# Reshaping a minibinder for a TusA family sulfurtransferase

Target, a sulfurtransferase TusA family protein from Candidatus Desantisbacteria: MKVNATLDAVGLYCPVPVMLTTEKMKELKKGDTLEILTDDPDSLEDIPNWCKIADHRFLKIARENGIYRFYLQKESIDESN

Starting minibinder, 92 residues: SPLPTTAEMKATVEGYVNAIKFMLDILQKKKAAGKISKATLKRLFRFFRKFLNALKRYLTNTLAAGNYPALEPLIKASIKFTEEVLELVKNV

Backbone model:
Amino acid sequence: MKVNATLDAVGLYCPVPVMLTTEKMKELKKGDTLEILTDDPDSLEDIPNWCKIADHRFLKIARENGIYRFYLQKESIDESN
Amino acid sequence: SPLPTTAEMKATVEGYVNAIKFMLDILQKKKAAGKISKATLKRLFRFFRKFLNALKRYLTNTLAAGNYPALEPLIKASIKFTEEVLELVKNV
């Protein structure tokens, strides 16, 4: 999948991956795809739930070699600031 | 990896507070709008409380470690704010 940005959160634990995702999304434009790398199992619930709160689109998750890869798309409606 | 600098830690703590404000504002709007199911709303608030508790632990441990004396007032205020938000959302 082609992505517009990658956030490497491997080795980081709750709440840090969620906070970094929040900050990274501010840098993106509507329609951009963000790949997020984590190895914290809490991210399996946390990233989708954050995505739902922020009204972004959850595209998919892939698992490879103990790494979770989340693919989100920034929505075209209602941005903060 | 090396410890964050004081400037980096300040930005991190301020970022956490901003993330709390962001999520709280959106969650309260979703609750008022009534457009998502009660089960979904409960799940999102449960996640938010988990996030707040984890942040409180992180800030408390950072304060106790004593590596950022210039930031102690900011860290203490951020813990207090996090506690206030936890109280606000405890029964949702």

The target's site is mostly helical. Its nonpolar residues include C14, P15, V18, M19, W50 and I53, alongside acidic D42, E45, D46 and D55. The binder meets it with helices 1 and 2. All structures and changes in binding here are predictions, not measurements.

## 1. R43T

Binder R43, on helix 2, hydrogen-bonds to target N49. What happens with threonine there?

Predicted affinity holds steady, and the start remains the working design. T43 only grazes N49, while binder K50 gains a salt bridge to target E45, which may compensate.

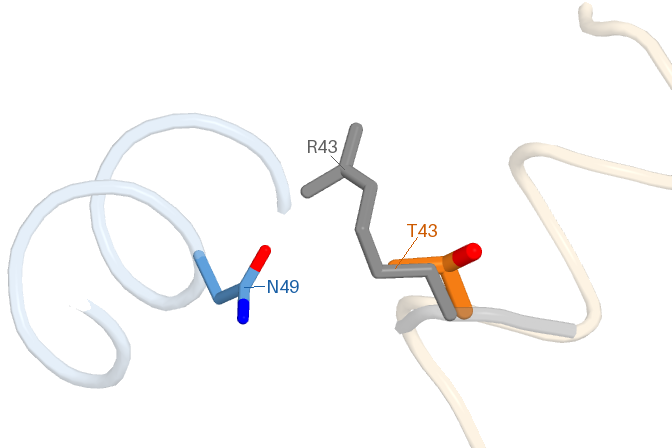
R43T beside target N49, with the old side chain gray, the new one orange and the target blue. Throughout, dashed lines are the polar contacts of just the one model drawn; only those that persist from model to model count as bonds in the text.

## 2. F51H

Binder F51, on helix 2, rests against target P15 and V18. How does histidine compare?

Computed binding goes up sharply, and this mutant becomes the working design. H51 keeps both contacts and adds target C14 and D46, while binder I20, M23 and K50 gain packing. A polar ring may suit this border between nonpolar and acidic surface, at least with the present neighbors.

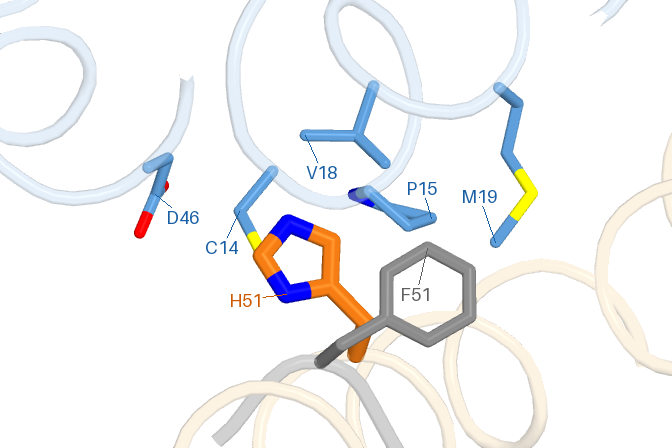
F51H with target C14, P15, V18, M19 and D46.

## 3. G15H

Binder G15, on helix 1, scarcely reaches target E23. What does histidine do there?

The mutant ranks worse and is dropped. H15 lies against E23, but that added contact does not explain the decline.

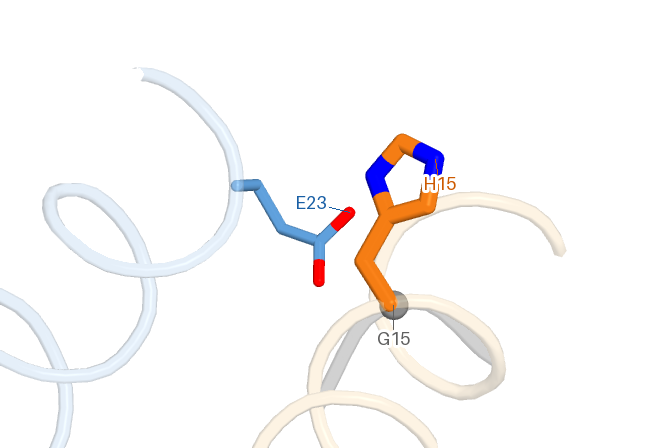
G15H beside target E23.

## 4. K50L

Binder K50, on helix 2, touches target C14 and forms salt bridges with D42 and D46. What if it becomes leucine?

Predicted affinity falls steeply, so lysine stays. L50 makes no lasting target contact, and binder R43 now sits near the like-charged target K52. Losing the salt bridges is the likely main cost.

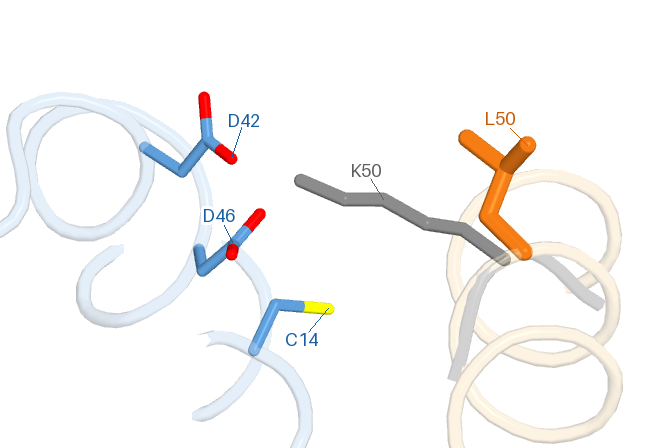
K50L with target C14, D42 and D46.

## 5. K50N

And if asparagine replaces the same salt-bridging lysine?

This too is a far poorer predicted binder and is set aside. N50 has no stable hold on the target, and the same like-charge pairing appears. Polarity alone seems insufficient without lysine's charge and reach.

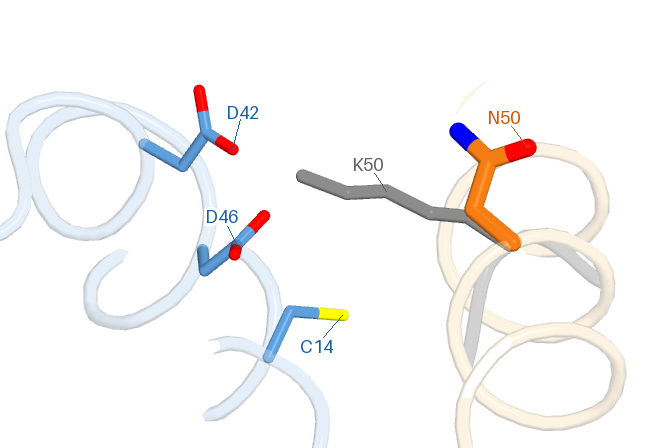
K50N with target C14, D42 and D46.

## 6. Y16G

Binder Y16, on helix 1, leans on target M19. What follows a swap to glycine?

Computed binding is little changed, and tyrosine stays. G16 hardly meets M19 and some packing elsewhere is lost, but binder F22 gains contact with target W50, perhaps offsetting this.

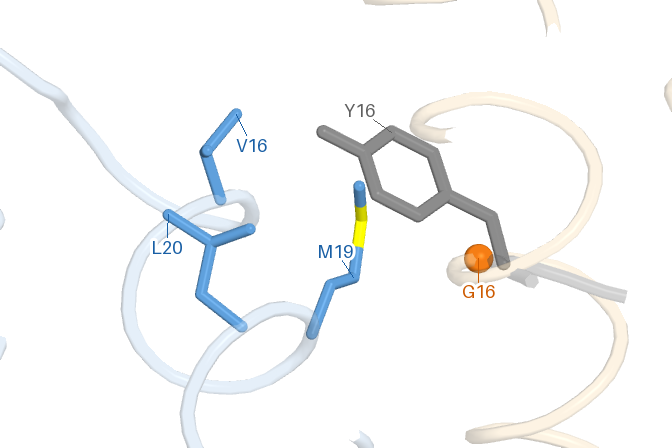
Y16G with target V16, M19 and L20.

## 7. L55T

In the working design, L55 on helix 2 just brushes target P15. How does threonine fare?

Predicted affinity rises, and the swap is kept. T55 also only brushes P15, so the benefit may be indirect: binder Y16 gains packing with target P15, and binder F22 with target W50, though other contacts to target C14 and M19 lapse.

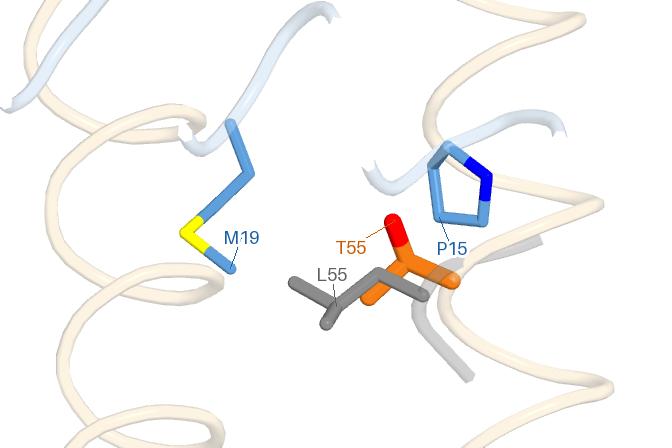
L55T with target P15 and M19.

## 8. Y16L + F22I

On helix 1, binder Y16 contacts target P15 and M19, and binder F22 contacts target T22, W50 and A54. What if they become leucine and isoleucine?

The pair ranks about the same and is not adopted. L16 keeps both partners, while I22 only skims the target. New contacts from binder T12, N18 and Y58 may balance the loss, but the swaps' effects cannot be separated.

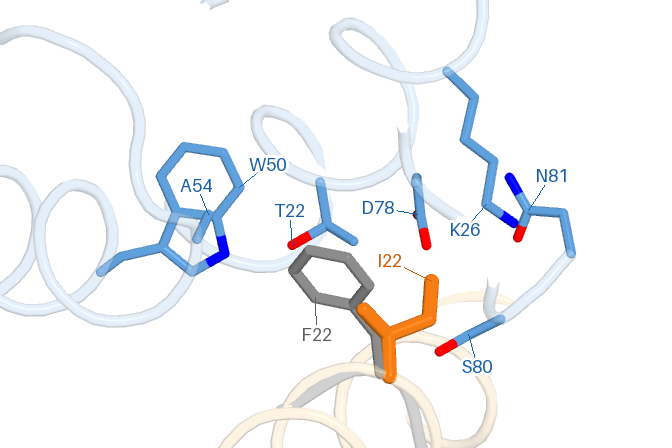
F22I with nearby target residues, including T22, K26, W50 and A54.

## 9. F22H

What about histidine at binder F22, which sits against target T22, W50 and A54?

The swap is expected to reduce affinity greatly and is discarded. H22 retains only target T22. Since isoleucine also gave up packing, albeit in a double mutant, the likelier problem is a polar ring beside nonpolar surface.

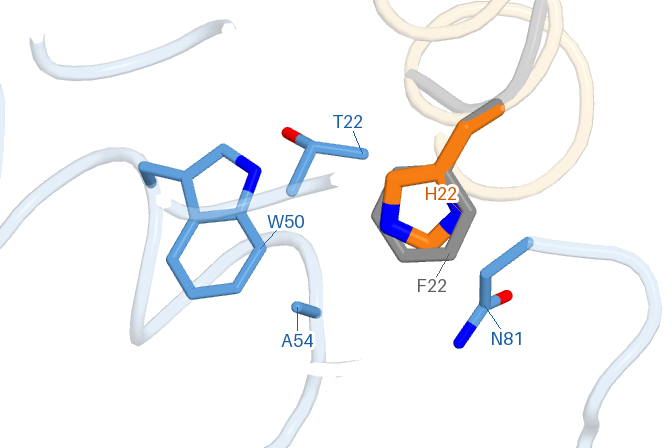
F22H with target T22, W50, A54 and N81.

## 10. A54L

Binder A54, on helix 2, nestles against target C14 and P15. What does leucine bring?

Computed binding goes down, so alanine remains. L54 touches the same residues and adds no partner, suggesting that its bulk is hard to accommodate.

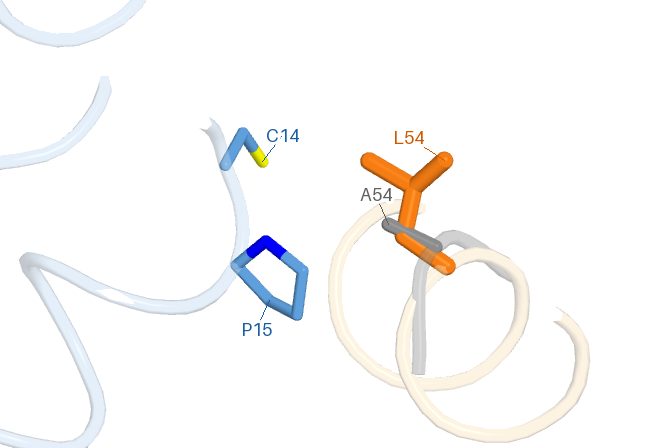
Binder A54L with target C14 and P15.

## 11. Y16L + H51F

Binder Y16 meets target P15 and M19, and binder H51 meets target P15 and V18. What comes of pairing leucine at 16 with a return to phenylalanine at 51?

The mutant ranks better and becomes the working design. Both positions keep their partners, while binder T12 gains target M19 and binder Y58 gains target P15 and V16. This broader packing may explain the gain, though neither swap can be credited alone. Histidine's earlier advantage may have depended on context, as its extra contacts had already gone.

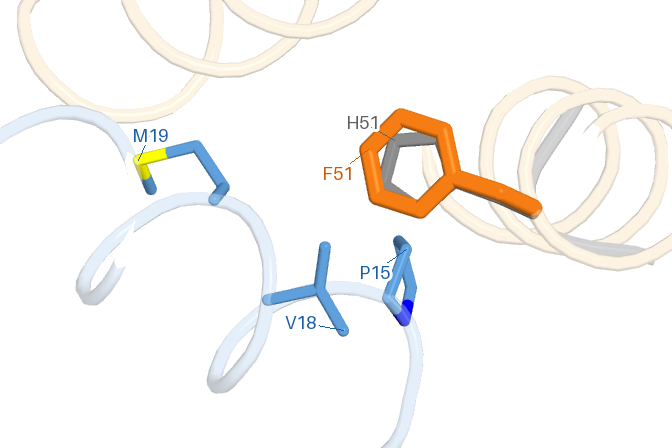
H51F with target P15, V18 and M19.

## 12. A54S

Binder A54 still touches target C14 and P15. How does serine do?

Predicted affinity stays level, and alanine is retained. S54 makes the same contacts, so size seems to matter more here than polarity.

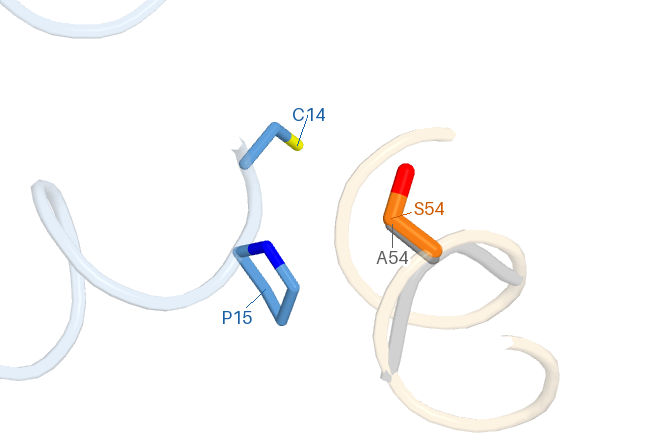
Binder A54S with target C14 and P15.

## 13. N18E

Binder N18, on helix 1, lightly touches target E23 and K26. What is glutamate's effect?

The ranking hardly moves, and the swap is not kept. E18 finds no steady partner, consistent with a peripheral position.

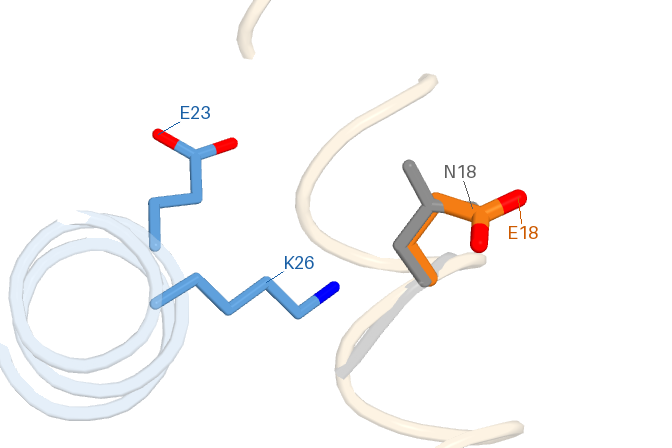
N18E with target E23 and K26.

## 14. F22L

Binder F22 still lies against target T22, W50 and A54. What happens with leucine?

The mutant is a comparable predicted binder, and phenylalanine stays. L22 only grazes target T22, and binder A19 loses target M19. Nonpolar character may therefore count for more than the ring's contacts.

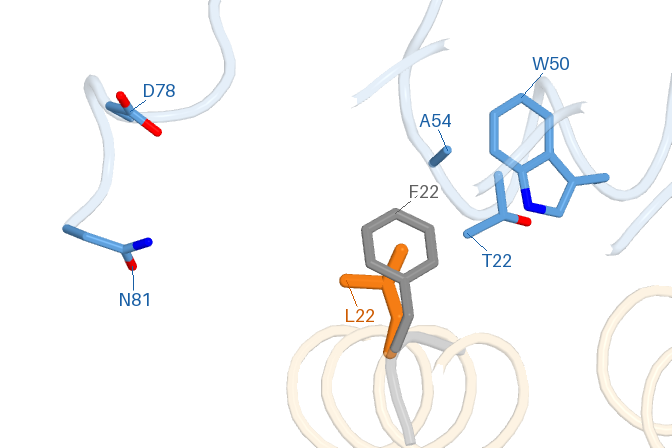
F22L with target T22, W50, A54, D78 and N81.

## 15. L16E + Y58L

Binder L16 touches target P15 and M19, while binder Y58, on helix 2, covers target P15 and V16. What if they become glutamate and leucine?

Computed binding is essentially unchanged, and neither swap is carried forward. E16 keeps both contacts, probably through the carbon part of its side chain, while L58 keeps only P15.

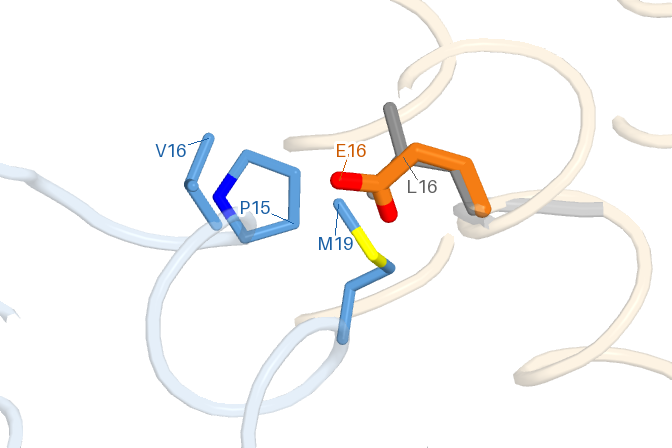
L16E with target P15, V16 and M19.

## 16. R43N

How does asparagine compare with binder R43, which hydrogen-bonds to target N49?

It ranks about equally, leaving the working design as it is. N43 has no lasting target contact, but binder R46 gains a salt bridge to target E45, possibly making up the difference.

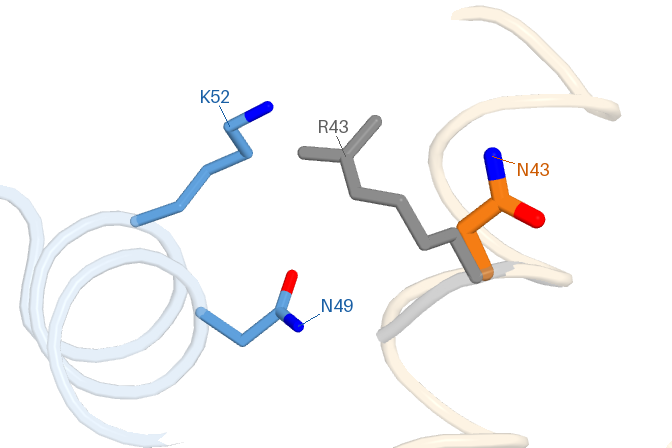
R43N with target N49 and K52.

## Which design ranks best overall?

Mutant 11 does. It differs from the start by Y16L + L55T and is a far better predicted binder, with a confidently modelled interface.

Its sequence: SPLPTTAEMKATVEGLVNAIKFMLDILQKKKAAGKISKATLKRLFRFFRKFLNATKRYLTNTLAAGNYPALEPLIKASIKFTEEVLELVKNV

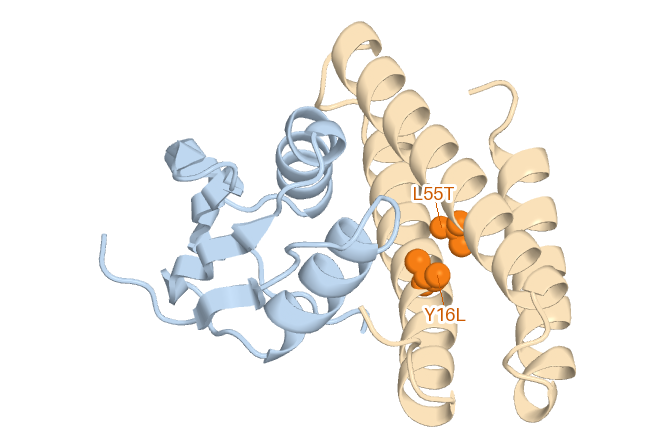
The final complex, with the target pale blue, the binder pale orange and side chains that differ from the start as orange spheres.

## What does this target want from a binder?

The predictions favor a nonpolar face with positive charges placed at the target's acids. Binder M23, I26, L27, L44 and F47 gather around target I53, with M23 and F47 also reaching W50, and binder K30 pairs with target D55. None of these positions was varied.

Among those tested, the predictions favor lysine at binder position 50, facing target D42 and D46, a nonpolar side chain at 22 and a small one at 54. Near target P15, the best combination is binder L16, F51, T55 and Y58, though the preferred ring at 51 may depend on its neighbors. Binder positions 16, 18 and 43 appear tolerant. The swaps to avoid are those that remove the charge at 50, put histidine at 15 or 22, or add leucine's bulk at 54.